Reading a Terminase Interface, One Replacement at a Time

The target is Terminase, from a viral metagenome.

Target sequence: MLEIEREIEITRELAPRAPEEQLGVYHLRRWTWYEKQAAVERASVIIDATRGLAQISTSNFYAEMLATVVRQVPDGIDWKINFIKGGLDADIGGILMKAGQELNGLTDEERKDFLPPSEPEKATPS

Starting binder, a minibinder: MFEEAKKAYEKLKRAFMRKFKKMLKNGANEKELNAALIDFQEDFYDLLDEYKEKGLSPEDLDELKKEFEKVLHKAAQIALEYLFSQ

Predicted complex (target, then binder):
Amino acid sequence: MLEIEREIEITRELAPRAPEEQLGVYHLRRWTWYEKQAAVERASVIIDATRGLAQISTSNFYAEMLATVVRQVPDGIDWKINFIKGGLDADIGGILMKAGQELNGLTDEERKDFLPPSEPEKATPS
Amino acid sequence: MFEEAKKAYEKLKRAFMRKFKKMLKNGANEKELNAALIDFQEDFYDLLDEYKEKGLSPEDLDELKKEFEKVLHKAAQIALEYLFSQ
């Protein structure tokens, strides 16, 4: 799929428990290379401030992706990371996350090129 | 002294990258990938401490750290994209 942007209407049927103000039209757009780099950086969590040790968080990465990729939301929503993590309806979050993955994810073909060659043994036992 | 430190770092980096790529190929989860990332970071900072005690200049230490941070960021990106595509 060569899709670079998507419009999604979130209705009460799709999000039965969502606050009324969160229903409506969301616009998503594939992130740029730089935006992805920034999201990766912001997805790190410091676990030892003395040495600056950090680890990755997929939940933070998904929130950062949504903060970046969703370009328009229903009126009245302050679309920031705190709202995405704490205020966004779970059903809406799931719908937007799936759409963001479809827009921004690697295809199976791209993933093969990105990962190391799959000659697993290099002709050696493991 | 900087050449020695850089060779030690390159050996550390190469070992980490080989391990990390194998982990991704074998379907490692977020917890396992983070353990490897943390081990790499701890090993790197131990190396910096070693060469600081041997008298490597702050400028040379900073250069190694900048190189390490680029590799760490790349590894984190690869891991997140891999997990994201699962």

All structures and outcomes below come from computation; none has been measured at the bench.

1. Problem: The starting design serves as the first reference. Its Ile78, on helix 3, is greasy, and the replacement I78D puts a short, negatively charged side chain there. Tell me whether the I78D variant gains or loses affinity for the target. Solution: Neither; predicted affinity is about unchanged, and the reference stays as it is. In the reference, Ile78 only grazes the target's Phe114. Asp78 has no lasting contact with the target at all. Since so little contact existed to begin with, there was probably little to lose.

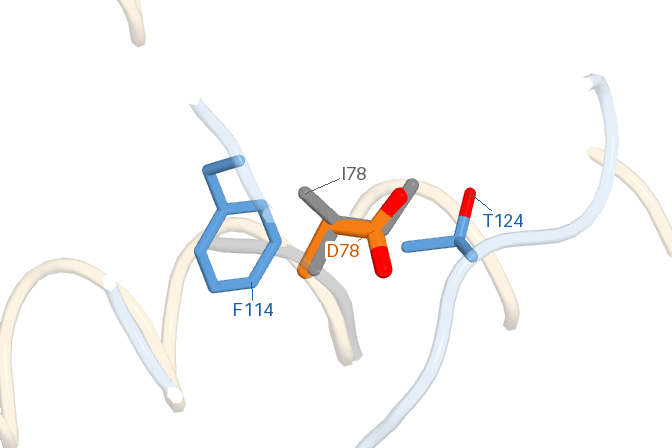
Close-up of I78D, with the old side chain in gray, the new one in orange, and the target's Phe114 and Thr124 in blue. Here and below, any dashes link polar atoms that lie close in one sampled model; the text goes by what most predictions agree on, which may be fewer bonds.

2. Problem: Lys22 sits on helix 1 of the binder. The replacement K22N exchanges its long, positively charged side chain for a shorter, neutral amide. How does K22N change affinity for the target? Solution: It probably leaves it about unchanged, so the reference keeps Lys22. Neither Lys22 nor Asn22 holds a steady contact with the target in the models. A position that takes no part in the interface would be expected to tolerate such a change, at least as far as binding goes.

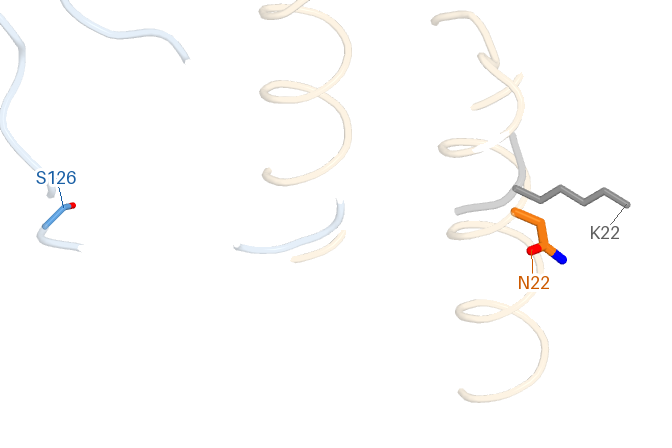
Close-up of K22N, with the target's Ser126 drawn.

3. Problem: Two replacements arrive together on helix 3. L80I swaps one greasy side chain for another of the same size but different branching, and S85G removes a small polar side chain near the helix's end. Would the L80I, S85G variant be a stronger or a weaker candidate for binding the target? Solution: Weaker, it seems, by a plain margin in the predictions; the reference stands. Leu80 lies against the target's Val40, Ile56, Thr58 and Phe61, and Ile80 keeps all of these but Thr58. Position 85 makes only slight contact either way, with Gly85 losing its touch on Leu106. The binder also settles differently, and its Leu37 leaves the target's Ile56. The weaker greasy contact may explain the result, but the two replacements can't be separated here.

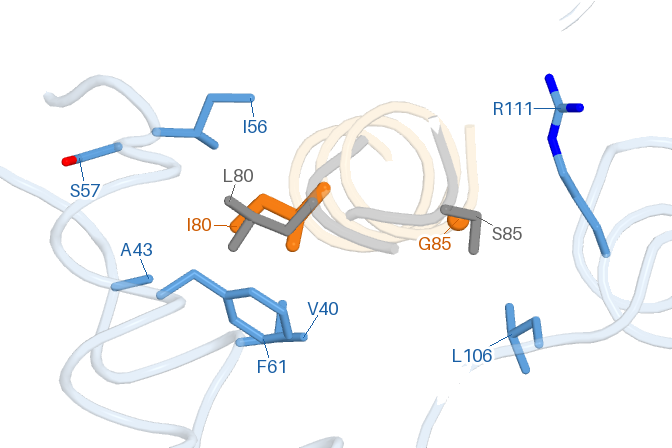
Close-up of L80I and S85G, with the target's Val40, Ala43, Ile56, Ser57, Phe61, Leu106 and Arg111 drawn.

4. Problem: Gln41 is on helix 2. Q41R replaces its neutral amide with a longer, positively charged side chain. Tell me whether the Q41R variant gains or loses affinity for the target. Solution: It loses affinity, and by a large margin, according to the prediction. The reference keeps Gln41, which lies against the target's Leu53 and hydrogen-bonds to the backbone of Ala54. For Arg41 the modelling gives no trustworthy placement, so there are no new contacts to read. A likely reason is that the longer, charged side chain doesn't fit where the amide did.

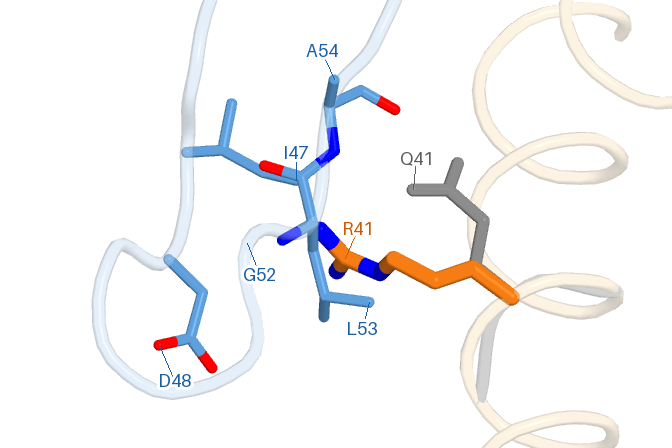
Close-up of Q41R, with the variant laid onto the earlier design's pose and the target's Ile47, Asp48, Gly52, Leu53 and Ala54 drawn.

5. Problem: Asn34, also on helix 2, is small and polar. N34Y puts a large aromatic ring in its place. How does N34Y change affinity for the target? Solution: It probably lowers it, and greatly; the reference keeps Asn34. That residue touches the target's Gln55, and its side chain hydrogen-bonds to the backbone of Ile56. With Tyr34 the model can't settle on a reliable arrangement of the two proteins. The ring is much bulkier than Asn and lacks its amide, which may be more than this spot can accommodate.

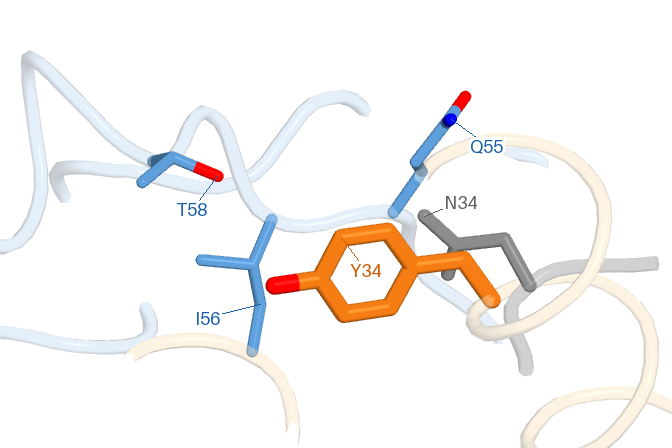
Close-up of N34Y, with the target's Gln55, Ile56 and Thr58 drawn.

6. Problem: Gln77 lies on helix 3. Q77F trades its polar amide for a greasy aromatic ring. Would the Q77F variant be a stronger or a weaker candidate for binding the target? Solution: Weaker, it seems, on the computed evidence, and the reference is unchanged. Gln77 hydrogen-bonds to the target's Gln37 and rests against Val40. Phe77 still meets Val40 and adds contact with Lys36, but the hydrogen bond is gone and the binder shifts its position. The extra contact apparently doesn't repay the lost polar partner, since a Phe side chain can't form that bond.

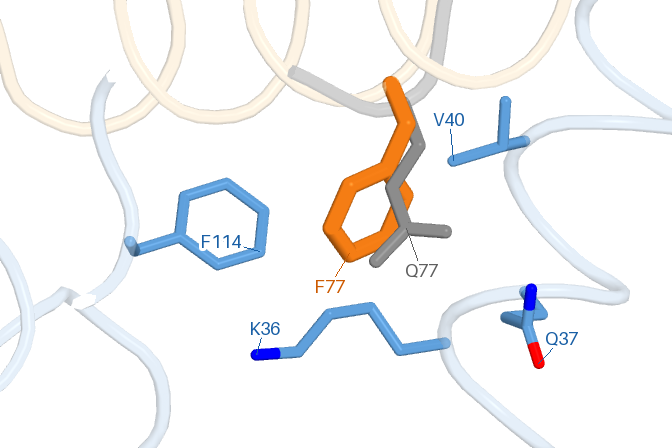
Close-up of Q77F, with the target's Lys36, Gln37, Val40 and Phe114 drawn.

7. Problem: Phe84 is near the end of helix 3. F84L keeps the position greasy but gives up the aromatic ring. Tell me whether the F84L variant gains or loses affinity for the target. Solution: Neither; predicted affinity is about the same, and the reference retains Phe84. Phe84 touches the target's Phe61, Tyr62, Met65, Gln101 and Gly105. Leu84 gives up Met65 and Gly105 but holds the other three, and the hydrogen bond from the binder's own backbone to Gln101 survives. Glu81 next door also gains contact with Leu106. A greasy side chain, rather than a ring as such, may be what matters here.

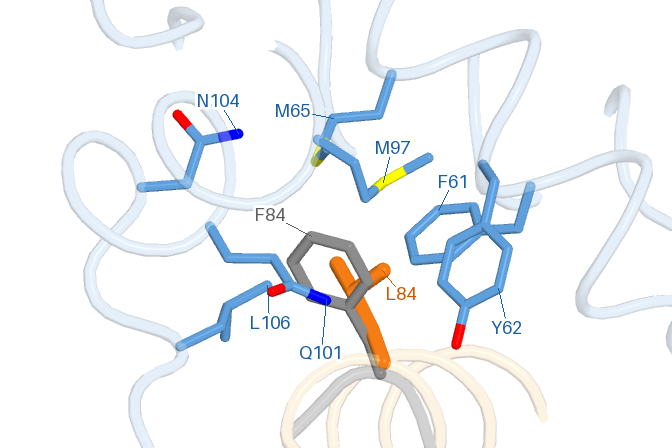
Close-up of F84L, with the target's Phe61, Tyr62, Met65, Met97, Gln101, Asn104 and Leu106 drawn.

8. Problem: Ala76 is a small residue on helix 3. A76V makes it somewhat larger and greasier. How does A76V change affinity for the target? Solution: It probably lowers it, so the reference keeps Ala76. Ala76 has only glancing contact with the target's Val40 and Ile56. Val76 makes firmer contact with Ile56, yet the binder's Leu37 loses its own contact with that same residue. The added bulk may simply exchange one greasy contact for another, which would explain the lack of a gain but not fully the loss.

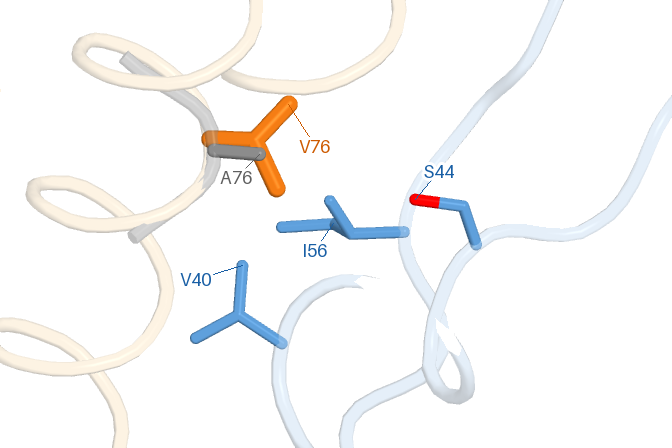
Close-up of A76V, with the target's Val40, Ser44 and Ile56 drawn.

9. Problem: Return to Gln77 on helix 3. Q77E keeps nearly the same size and shape but introduces a negative charge. Would the Q77E variant be a stronger or a weaker candidate for binding the target? Solution: Stronger, it seems, by a plain margin in the predictions, and Q77E joins the reference. Glu77 keeps Gln77's contact with the target's Val40 and its hydrogen bond to Gln37. It also reaches Lys36, forming a salt bridge. Elsewhere, the binder's Phe84 gains contact with Met97. The likely benefit is the attraction between the new negative charge and the positive Lys36.

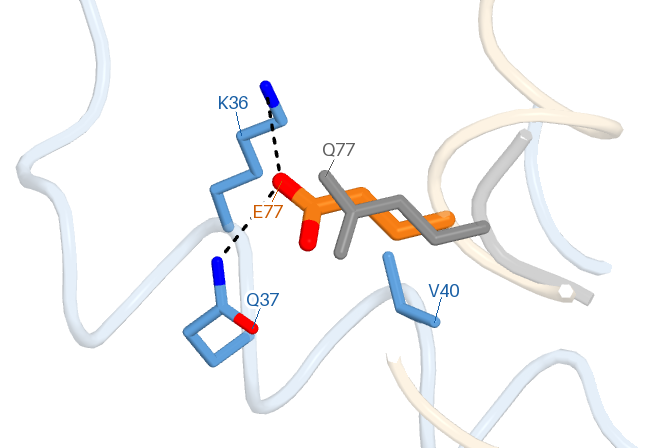
Close-up of Q77E, with the target's Lys36, Gln37 and Val40 drawn.

10. Problem: With Glu77 in place, consider Leu80 again. L80Y replaces it with a larger aromatic side chain that ends in a hydroxyl. Tell me whether the L80Y variant gains or loses affinity for the target. Solution: It gains affinity, the prediction says, and L80Y is carried forward into the reference. Tyr80 keeps Leu80's contacts with the target's Val40, Ile56 and Phe61, gives up Thr58, and adds Ala43 and Ser57. Its side chain also hydrogen-bonds to the backbone of Ser57, while the binder's Ile38 picks up Gln55. Tyr probably suits the spot because it is both greasy and able to hydrogen-bond.

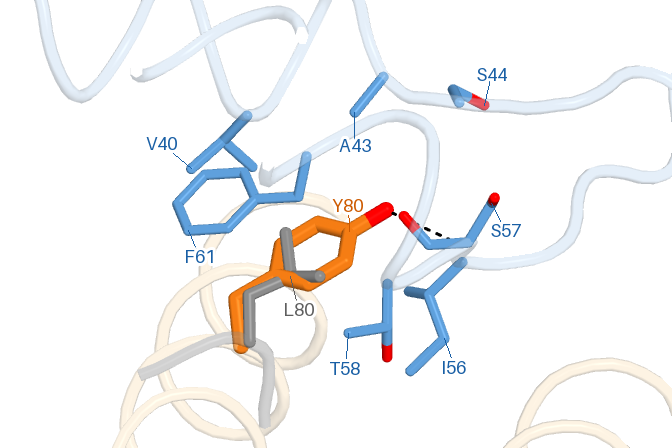
Close-up of L80Y, with the target's Val40, Ala43, Ser44, Ile56, Ser57, Thr58 and Phe61 drawn.

11. Problem: Two neighbours on helix 3 change at once. Y80L restores the earlier Leu, and E81D shortens an acidic side chain while keeping its charge. How does Y80L, E81D change affinity for the target? Solution: It probably leaves it about unchanged, and the reference keeps Tyr80 and Glu81. Leu80 loses the target's Ala43 and Ser57, along with the hydrogen bond, but regains Thr58. Asp81 holds the salt bridge to Lys36, trading its other contact there for one with Leu106. Phe84 gains Gly105, while Ile38 loses Gln55 and Ser85 loses a hydrogen bond to Arg111. Gains and losses may offset each other, but the pair doesn't show what either replacement does alone.

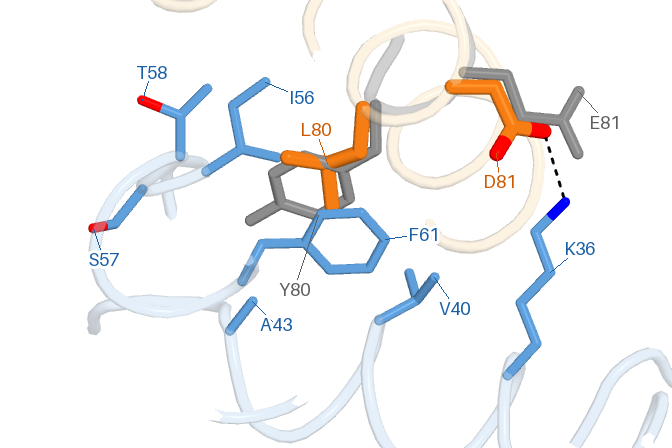
Close-up of Y80L and E81D, with the target's Lys36, Val40, Ala43, Ile56, Ser57, Thr58 and Phe61 drawn.

12. Problem: L24A trims a greasy side chain on helix 1, and N34Q lengthens the amide side chain on helix 2. Would the L24A, N34Q variant be a stronger or a weaker candidate for binding the target? Solution: Weaker, it seems, and by a large predicted margin; the reference stays put. Leu24 touches the target's Leu115, and Ala24 has no steady contact. Gln34 still hydrogen-bonds to the backbone of Ile56 and adds Ala54, but loses Gln55. The binder moves: Ile38 leaves Ile47 and Gln55, and Glu42 leaves Leu53, though Tyr80 gains a hydrogen bond to Ser44. Disturbed contacts along helix 2 may be the cause, but the blame can't be divided between the two replacements.

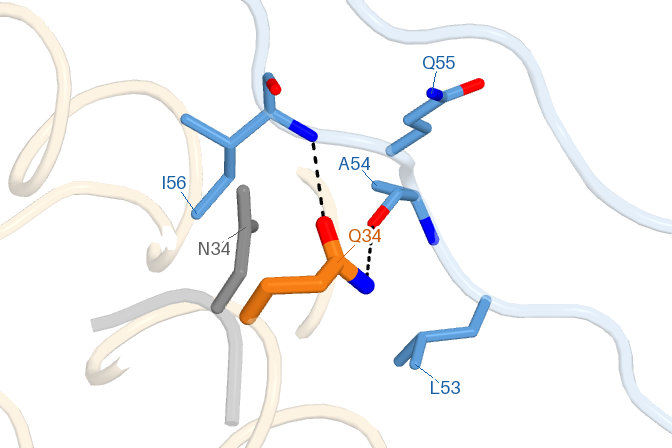
Close-up of N34Q, with the target's Leu53, Ala54, Gln55 and Ile56 drawn.

13. Problem: E81D returns, this time beside Tyr80 and together with F84M, which swaps an aromatic ring for a flexible, greasy side chain. Tell me whether the E81D, F84M variant gains or loses affinity for the target. Solution: It gains affinity, by a plain predicted margin, and both replacements enter the reference. Asp81 keeps the salt bridge to the target's Lys36 and touches Leu106 instead of lying along Lys36. Phe84 touches Tyr62, Met65, Met97, Gln101 and Leu106, with a backbone hydrogen bond to Gln101. Met84 keeps Tyr62 and Gln101 and adds Asn104, without that bond. Fewer contacts with a better outcome is a puzzle the models leave open, and the credit belongs to the pair.

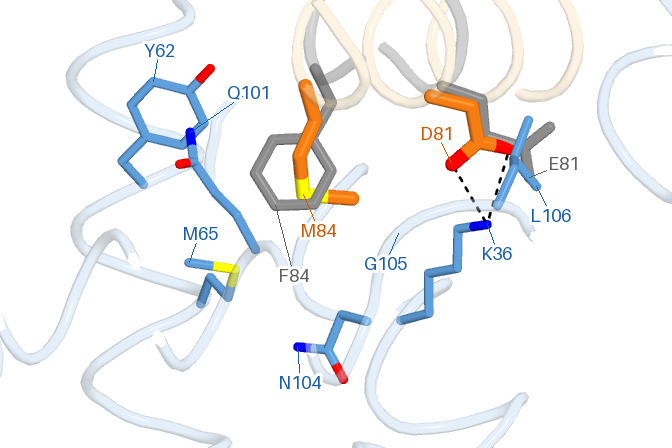
Close-up of F84M and E81D, with the target's Lys36, Tyr62, Met65, Gln101, Asn104, Gly105 and Leu106 drawn.

14. Problem: Glu77 on helix 3 is tested once more. E77I removes its charge and puts a branched, greasy side chain there. How does E77I change affinity for the target? Solution: It probably lowers it, so the reference keeps Glu77. Ile77 still touches the target's Val40, but the contact and salt bridge with Lys36 and the hydrogen bond to Gln37 all disappear. Tyr80 also loses Ala43. The missing charge and polarity are the likely reason, as a greasy side chain offers Lys36 and Gln37 nothing comparable.

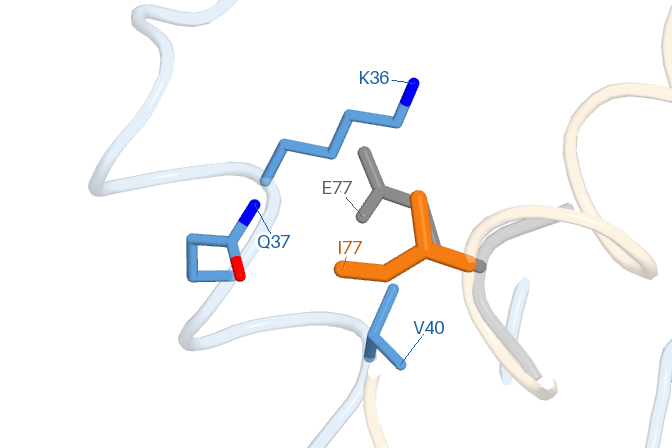
Close-up of E77I, with the target's Lys36, Gln37 and Val40 drawn.

15. Problem: L24I reshapes a greasy side chain on helix 1, while A75F places a large ring on helix 3. Would the L24I, A75F variant be a stronger or a weaker candidate for binding the target? Solution: Neither; it seems about equivalent in the predictions, and the reference doesn't change. Leu24 touches the target's Phe114, and Ile24 touches both Phe114 and Leu115. Neither Ala75 nor Phe75 has a steady contact with the target. Position 24 stays greasy throughout, which may be why little changes.

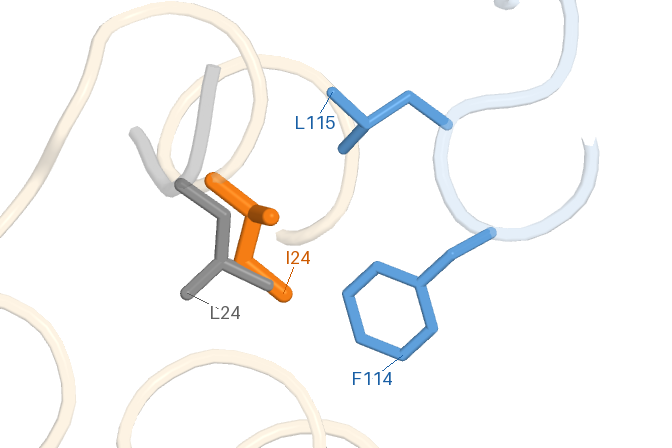
Close-up of L24I, with the target's Phe114 and Leu115 drawn.

16. Problem: Tyr45 sits on helix 2. Y45F removes its hydroxyl and leaves the ring. Tell me whether the Y45F variant gains or loses affinity for the target. Solution: Neither; affinity is predicted to stay about the same, and the reference keeps Tyr45. Phe45 still lies against the target's Arg51 and Leu53 but loses the hydrogen bond to Arg51's backbone. The binder's Asp46 and Asp49 also lose their salt bridges with Arg51, while Ile38 gains Leu53. Those losses would suggest a weaker variant, so the contacts don't explain this result.

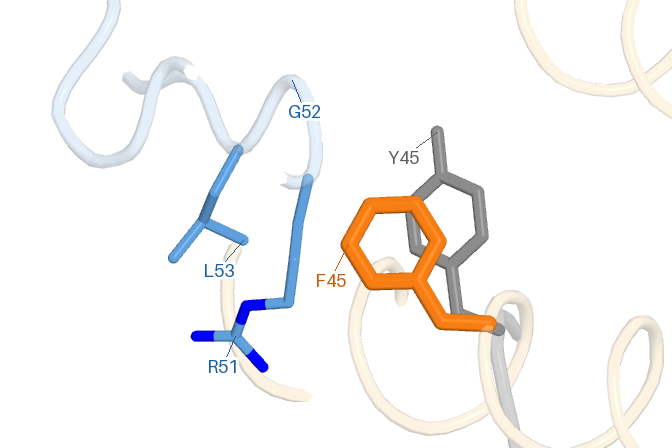
Close-up of Y45F, with the target's Arg51, Gly52 and Leu53 drawn.

The best design overall is therefore the last reference, which carries Q77E, L80Y, E81D and F84M. It is predicted to bind far better than the starting design.

Final binder: MFEEAKKAYEKLKRAFMRKFKKMLKNGANEKELNAALIDFQEDFYDLLDEYKEKGLSPEDLDELKKEFEKVLHKAAEIAYDYLMSQ

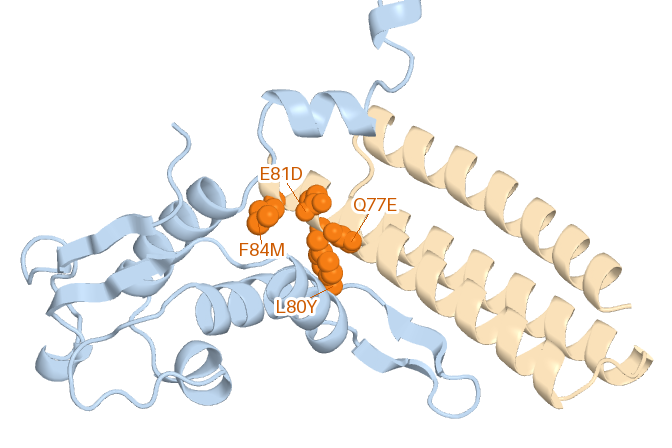
The whole final complex, with the target in pale blue, the binder in pale orange, and the side chains that differ from the start shown as orange spheres.

What does this target want from a binder? On helix 3, the predictions favor an acid at position 77, facing the target's Lys36 and Gln37; Gln was weaker there, and the greasy Phe and Ile each fell below the reference of their time. At position 80 they favor Tyr, which covers Val40, Ile56 and Phe61 while bonding to Ser57, although Y80L came out even when paired with E81D. Position 81 keeps its salt bridge to Lys36 with either acid. Position 84 accepts Phe, Leu or Met, and the gain seen with Met came alongside Asp81. Position 76 is best left small, as Val was worse.

On helix 2, the predictions favor keeping Asn34 and Gln41, whose amides bond to the target's backbone at Ile56 and Ala54. A large ring at 34 or a positive charge at 41 is best avoided, and lengthening Asn34 to Gln looks risky, though it was tried only alongside L24A. Position 45 needs its ring more clearly than its hydroxyl. On helix 1, a greasy side chain at 24 seems the safer choice beside Phe114 and Leu115. Positions 22 and 78 tolerated the one change each received, so they look like less promising places to seek a gain.